# Side-chain replacements in a minibinder for dihydroneopterin aldolase

Our target was 7,8-dihydroneopterin aldolase from Bacteroidota.

Target sequence: MARLQRITSKFGQNRIKMDYLILKGLRFYAHHGVFNQERMVGNTFTVDLKLGGDFTLACQTDTIDNALNYGDVYKTVAEVMAIPSNLLEHVAERICQQLKATYPMIINLEVTVTKTNPPLVGEMESASVVLTR

Starting binder sequence: GLKELAEELIKQLFAARDEYFKKRDKLREKVEKVQEEFAGAYGSKEFQKAIKALNKKLRAAERELSKKLRAIWKEYYKAYAKELERIRRRNQ

Predicted complex (target, then binder):
């Protein structure tokens, strides 16, 4: 009983802290799509991010070097968006992979990529893909 | 034919994009000038109001582009379907 209680207490105390940085409405003009005309002309896209990590040091020190710099995050996403992909799913995957590779502080993330006016038979304001990694 | 429809589609899409780029670039230049004018005072109410107004205009330009693109694609699909039916009937 005492040995099990200590083990359980120790594991409970080792929970990973999760803070979030939320960036909404990152706007891009990009060339993602399967249709040749989409790839040639481009379209407007929006990216929303929920970036999870332990931000304790940034919170305590008030120092940008200890924070997830959202200006740099924007630039990183812009670089990914500048290279065309066929599928929204693939664009979202590339954003996830590049952000995790570039910012070790990110433990998990949610990426939403929205294409406005997707070309299809019928009427649709937008199409969105949400990925969690 | 189908080729002529695709060429007209591309022409109309580029025209809409170029009009949007002209508006966007002009508005972005204004944002840059406001940022230069208020360097070091980005917390001021004057700066926040000016940037908010310009961003509202940028979003309006995007909505205008979105509306034009939707109309262009809609007309293309109507013409494309009609042309496919003409081809199918001719080949039967």
């Amino acid at each position: 009983m005492a040995r099990l209680q200590r083990i359980t207490s120790k594991f409970g105390q080792n929970r990973i802290k999760m803070d979030y940085l939320i960036l909404k409405g990152l706007r891009f003009y990009a060339h993602h799509g399967v249709f040749n005309q989409e790839r040639m002309v481009g379209n407007t896209f929006t990216v929303d991010l929920k970036l999870g990590g332990d931000f304790t040091l940034a919170c305590q020190t008030d120092t940008i070097d200890n924070a997830l710099n959202y200006g740099d995050v924007y630039k990183t996403v812009a670089e990914v968006m500048a290279i065309p992909s066929n599928l929204l799913e693939h664009v979202a995957e590339r954003i996830c992979q590049q952000l995790k590779a570039t910012y070790p502080m990110i433990i998990n993330l949610e990426v939403t990529v929205t294409k406005t006016n997707p070309p299809l038979v019928g009427e649709m304001e937008s199409a969105s893909v949400v990925l969690t990694r | 034919g189908l080729k002529e429809l695709a060429e007209e589609l591309i022409k109309q899409l580029f025209a809409a994009r170029d009009e949007y780029f002209k508006k966007r670039d002009k508005l972005r230049e204004k944002v840059e000038k406001v940022q230069e004018e208020f360097a070091g005072a980005y917390g001021s109410k004057e700066f926040q109001k000016a940037i908010k107004a310009l961003n509202k205009k940028l979003r309006a330009a995007e909505r205008e582009l979105s509306k034009k693109l939707r109309a262009i694609w809609k007309e293309y699909y109507k013409a494309y379907a009609k042309e496919l039916e003409r081809i199918r009937r001719r080949n039967q």

Every structure and outcome here was predicted by computation, and none was measured.

## Leu13Gln

We began in the binder's first helix, where glutamine replaced Leu13, which rested against the target's Val41. The predicted result was a large loss of binding. No reliable pose emerged, probably because a polar amide was a poor partner for valine's hydrocarbon side chain. Leucine stayed.

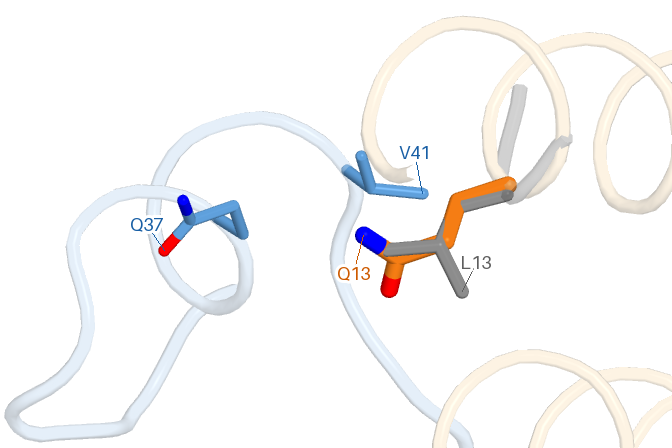
Leu13Gln laid onto the earlier pose, with the old side chain gray, the new one orange, and target Gln37 and Val41 blue. Throughout, dashed lines are the polar contacts of just the one model drawn; some don't hold up in repeat predictions, and the text doesn't count them.

## Phe14Ile

Next door, binder Phe14 lay across the target's Met40 and Val41, and it became isoleucine. The modelled interaction kept about the strength of the best design so far. Isoleucine only grazed Val41, but binder Arg17 gained a hydrogen bond to that residue's backbone, which may have compensated. The replacement was not kept.

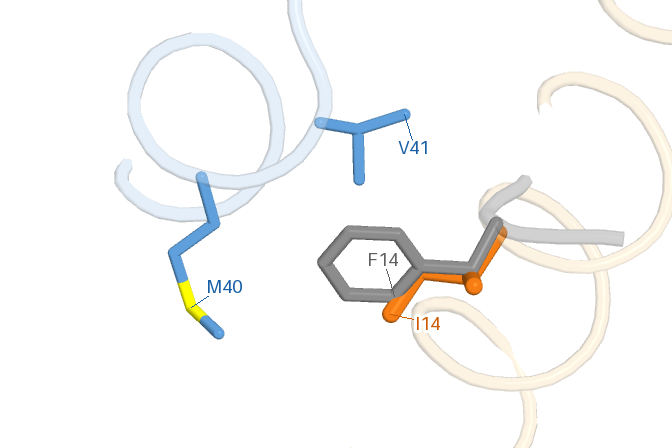
Phe14Ile beside target Met40 and Val41.

## Ile10Val

Binder Ile10, which touched the target's Gln37 and Met40, was shortened to valine. This variant was predicted to grip about as firmly. Valine held on to Gln37 and let go of Met40, suggesting that the extra reach mattered little. Isoleucine remained.

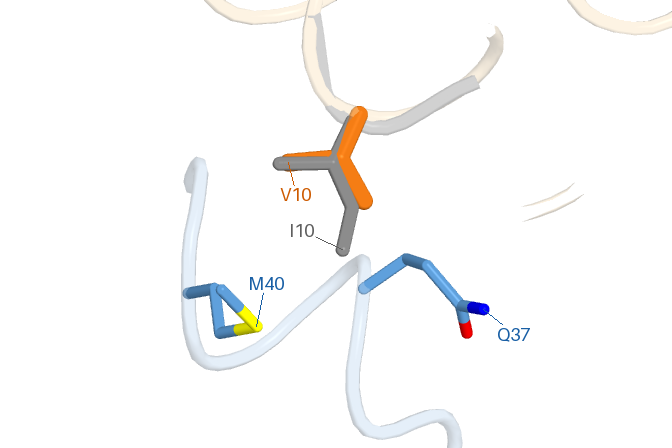
Ile10Val with target Gln37 and Met40.

## Phe21Val

Farther along the first helix, valine replaced Phe21, whose ring leaned on the target's Tyr29. Affinity was expected to fall sharply. There was no dependable pose to inspect, but a short, branched side chain probably could not cover the tyrosine as the ring had. Phenylalanine stayed.

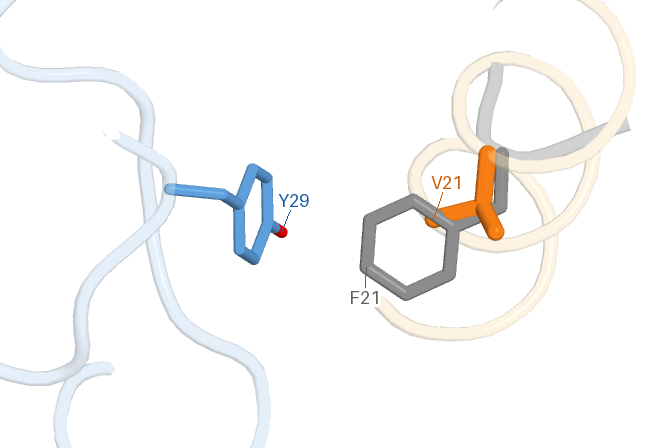
Phe21Val laid onto the earlier pose, beside target Tyr29.

## Ala6Glu

Near the binder's amino terminus, Ala6 just brushed the target's Gln37, and it became glutamate. The binding prediction was essentially no change. Glutamate formed a hydrogen bond with Gln37, perhaps worth little more than the bonds to water it displaced. This variant was set aside.

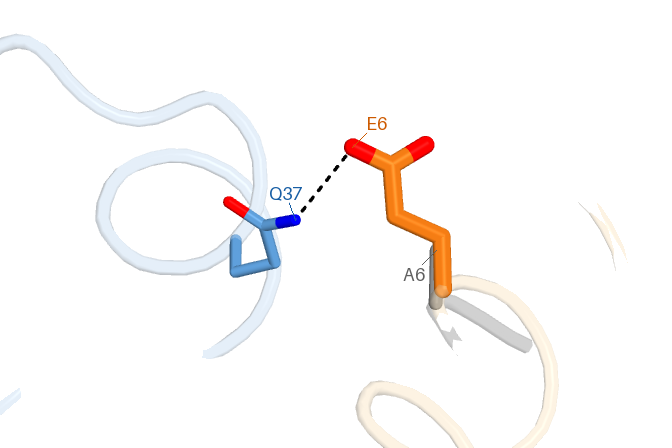
Ala6Glu next to target Gln37.

## Ile87Glu

Late in the binder's second helix, glutamate replaced Ile87, which had no lasting contact with the target. The computed interaction held roughly its strength. Glutamate made no lasting contact either, the likely reason it mattered so little. The starting design remained the best design so far.

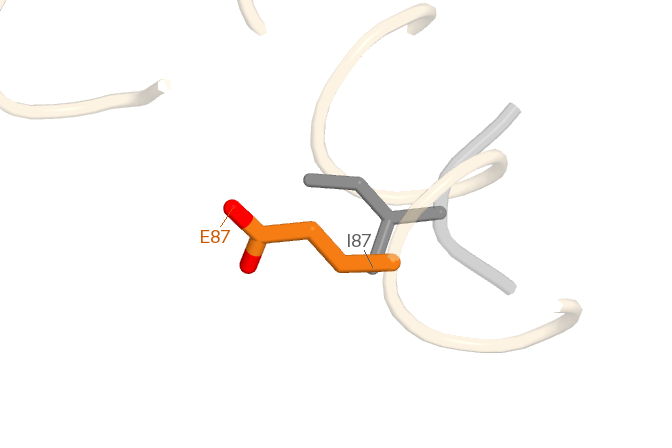
Ile87Glu, with no target residue close enough to draw.

## Ser66Asn

Also in the second helix, asparagine replaced Ser66, which hydrogen-bonded to the target's Asn117 through both side chain and backbone. This yielded a binder predicted to grip more firmly.

Asparagine kept the backbone bond, hydrogen-bonded to target Thr44 and settled against target Thr116. Binder Glu62 now touched Thr44 as well, and binder Leu65 met target Tyr29. The longer, neutral side chain apparently reached strand residues that serine could not. This became the best design so far.

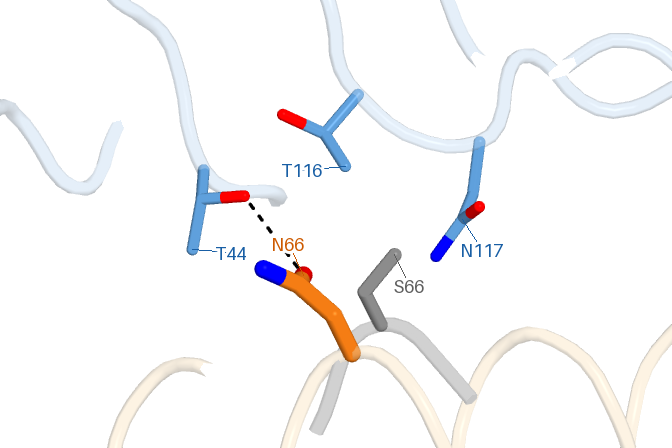
Ser66Asn among target Thr44, Thr116 and Asn117.

## Trp73Tyr

Two turns along, binder Trp73 lay against the target's Gln37 and Pro119, and it became tyrosine. Predicted affinity dropped steeply, and no convincing pose was found. With the rest of this sequence unchanged, the smaller ring may have offered too little surface to seat the helix. The variant was dropped.

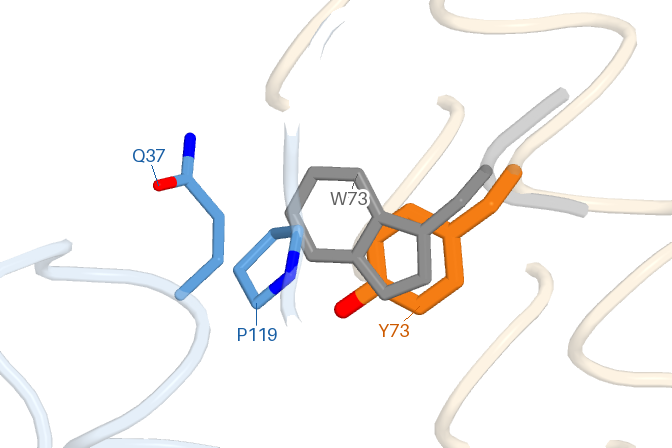
Trp73Tyr laid onto the earlier pose, near target Gln37 and Pro119.

## Phe14Tyr and Arg59Pro

Here two replacements came together. Binder Phe14, on the target's Met40 and Val41, became tyrosine, while binder Arg59, against the similarly charged target Arg27, became proline. The prediction for the pair was a loss of binding.

Tyrosine kept Val41 and hydrogen-bonded to the backbone of Met40. Proline still touched Arg27, but binder Leu65 left target Tyr29. Proline may have distorted the second helix, although we could not assign the loss to either replacement. Neither was kept.

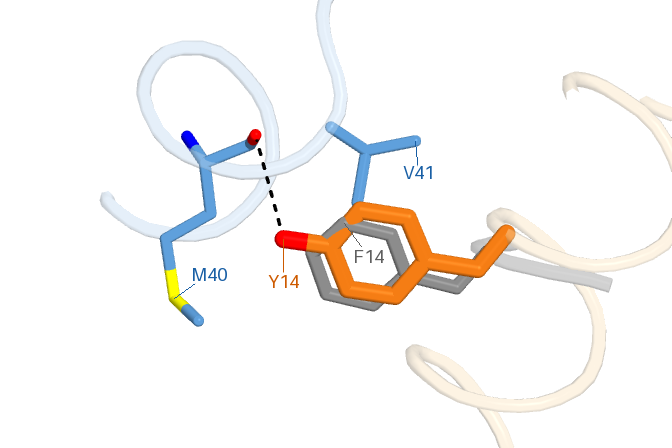
Phe14Tyr with target Met40 and Val41.

## Asn66Glu

Glutamate then replaced binder Asn66, which engaged the target's Thr44, Thr116 and Asn117. The modelled interaction was far weaker than that of the best design so far, with no trustworthy pose. A carboxylate was probably costly to tuck among these uncharged residues, and it could not donate a hydrogen bond as the amide could. Asparagine stayed.

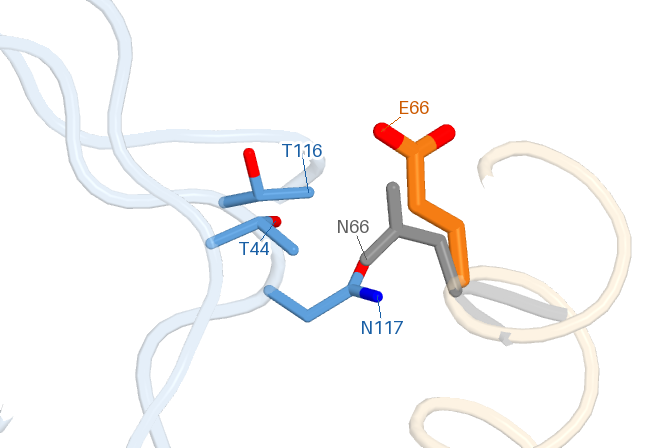
Asn66Glu laid onto the earlier pose, with target Thr44, Thr116 and Asn117.

## Glu62Tyr

One turn back, binder Glu62 formed a salt bridge with the target's Arg27 and touched its Thr44. Tyrosine here yielded a binder predicted to grip far less firmly. The complex could not be placed reliably. Losing the charge pair was a plausible cause, as was the ring's bulk, and glutamate remained.

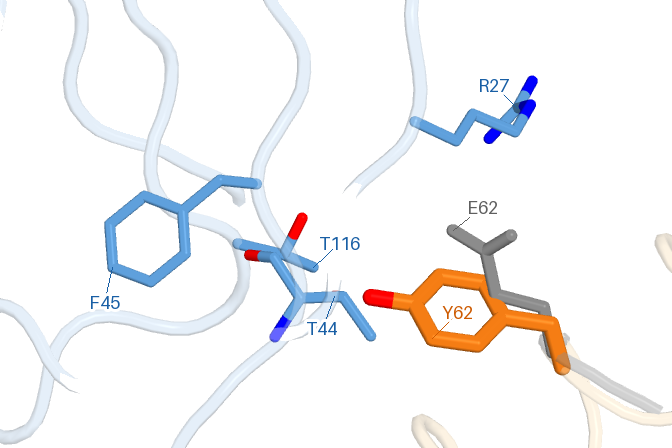
Glu62Tyr laid onto the earlier pose, among target Arg27, Thr44, Phe45 and Thr116.

## Tyr20Thr

Back in the first helix, threonine replaced Tyr20, another ring resting on the target's Tyr29. Affinity was expected to decrease. Threonine made no sustained contact, and binder Leu65 also lost Tyr29, although binder Arg17 gained a hydrogen bond to the backbone of target Val41. Uncovering Tyr29 seemed to cost more than that bond returned, so Tyr20 stayed.

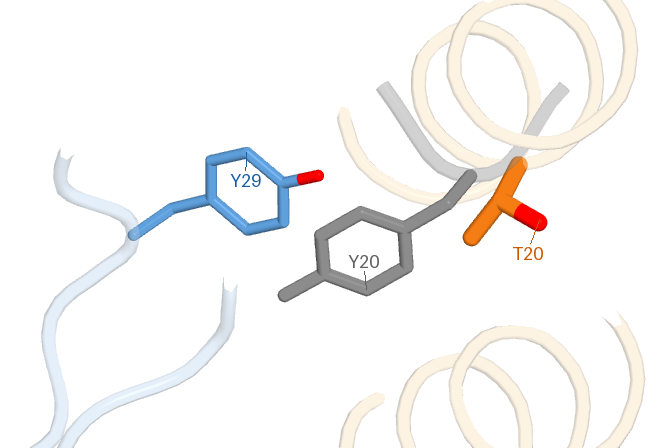
Tyr20Thr beside target Tyr29.

## Ala6Glu and Trp73Tyr

Two familiar replacements now arrived together: glutamate for binder Ala6, which skimmed the target's Gln37, and tyrosine for binder Trp73, which sat on the target's Gln37 and Pro119. The binding prediction was a gain.

Tyr73 hydrogen-bonded to Gln37 and kept Pro119, while Glu6 lightly touched target Asn36. Binder Leu13 picked up Gln37, and binder Leu65 lost target Tyr29. Separately, in the predictions, Ala6Glu had changed little and Trp73Tyr had been very damaging, so the effect of tyrosine apparently depended on Glu6. That faint contact with Asn36 did not explain why. Both were carried forward with Asn66.

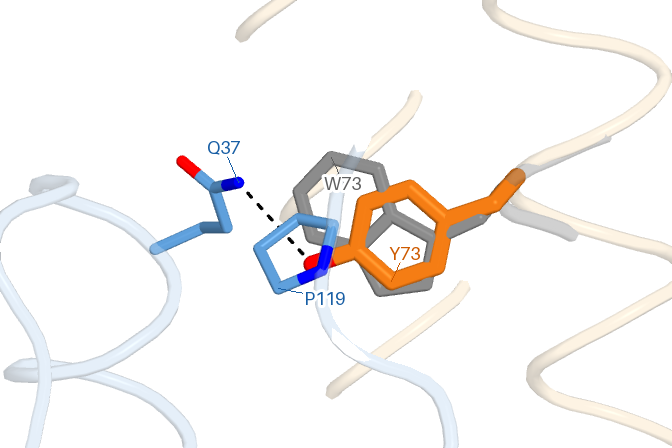
Trp73Tyr with target Gln37 and Pro119.

## Arg17Phe

In the first helix, Arg17 stretched along the target's Tyr29 and Val41, and it became phenylalanine. The computed interaction lost strength against the best design so far.

The ring kept both partners and added target Asn43, and binder Leu69 reached target Asn117. However, binder Phe14 lost target Met40, and binder Glu62 and Asn66 both lost their hold on target Thr44. Fitting a rigid ring may have shifted the helices. Arginine stayed.

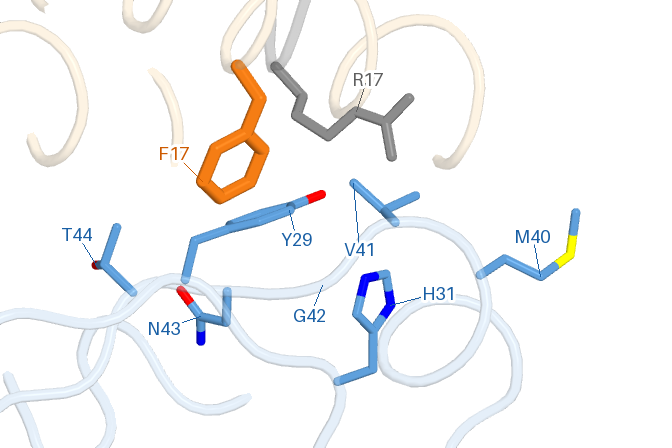
Arg17Phe among target Tyr29, His31, Met40, Val41, Gly42, Asn43 and Thr44.

## Arg70Lys

In the second helix, lysine replaced Arg70, which by now simply rested against the target's Asn117. This binder was predicted to grip about as firmly. Lysine hardly reached Asn117, and binder Arg59 came near the like charge of target Arg27, while binder Leu65 and Tyr77 gained contact with target Tyr29 and Pro119, respectively. These shifts may have cancelled out, and arginine remained.

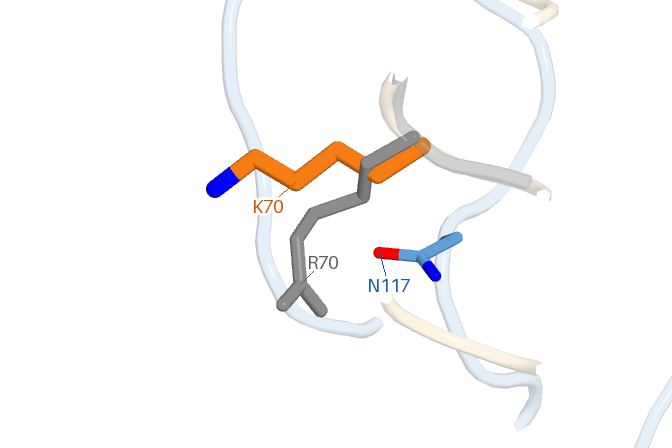
Arg70Lys next to target Asn117.

## Arg17Ile

Isoleucine then took the place of binder Arg17, on the target's Tyr29 and Val41. Expected affinity decreased greatly. Isoleucine retained only Tyr29, and binder Asn66 lost its hydrogen bond to target Thr44 and its contact with target Thr116. As with phenylalanine, the disturbance reached the other helix, suggesting that arginine's length and flexibility helped both helices sit well. Arginine was kept.

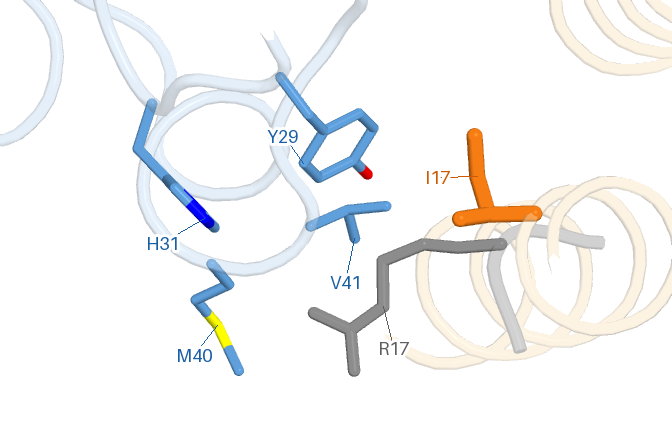
Arg17Ile with target Tyr29, His31, Met40 and Val41.

## Asn66Gln

Binder Asn66 hydrogen-bonded to the target's Thr44, touched its Thr116 and made a backbone bond to its Asn117. It became glutamine, one methylene longer. The predicted result was a gain in binding.

Glutamine gave up the Asn117 bond but hydrogen-bonded to target Asn43 as well as Thr44, still lying against Thr116. Binder Glu62 gained a hydrogen bond to Thr44, and binder Tyr73 nestled against target Gln37. Since similarly sized glutamate had fared badly, albeit in an earlier background, the benefit probably came from combining reach with a neutral amide. Glutamine was kept.

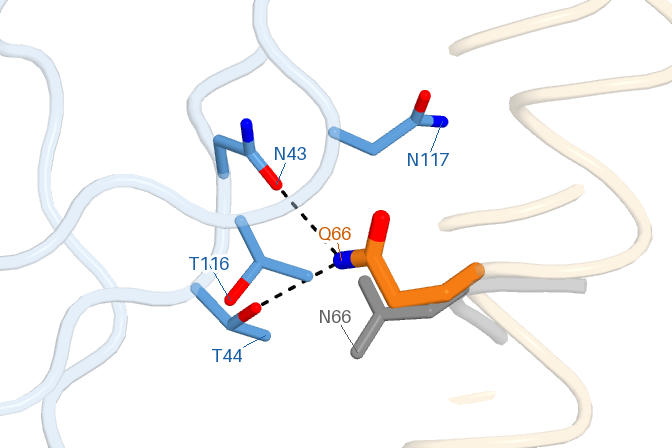
Asn66Gln among target Asn43, Thr44, Thr116 and Asn117.

## Ala6Glu, Ser66Gln and Trp73Tyr together

The best design overall carried these three replacements and was predicted to bind far better than the start. Its interface was modelled with confidence, and binder Glu6 now hydrogen-bonded to target Asn36.

Final binder sequence: GLKELEEELIKQLFAARDEYFKKRDKLREKVEKVQEEFAGAYGSKEFQKAIKALNKKLRAAERELQKKLRAIYKEYYKAYAKELERIRRRNQ

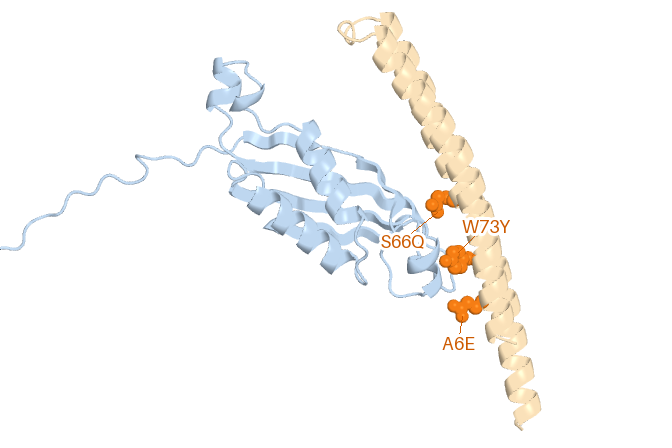
The whole final complex, with the target pale blue, the binder pale orange and the side chains that differ from the start as orange spheres.

So what did this target want? On the binder's first helix, the predictions favored hydrophobic Leu13 against target Val41, aromatic Tyr20 and Phe21 against target Tyr29, and long, flexible Arg17 spanning both. Positions 10 and 14 tolerated somewhat smaller hydrophobic side chains.

On the second helix, they favored acidic Glu62 opposite target Arg27 and a neutral amide at 66, preferably glutamine, reaching target Asn43 and Thr44. Position 73 suited an aromatic ring against target Gln37 and Pro119, with tyrosine favored only alongside Glu6.

The things to avoid, by these predictions, were a polar side chain at 13, small ones at 20 or 21, phenylalanine or isoleucine at 17, a bulky neutral ring at 62, a negative charge at 66 and, less certainly, proline within the second helix.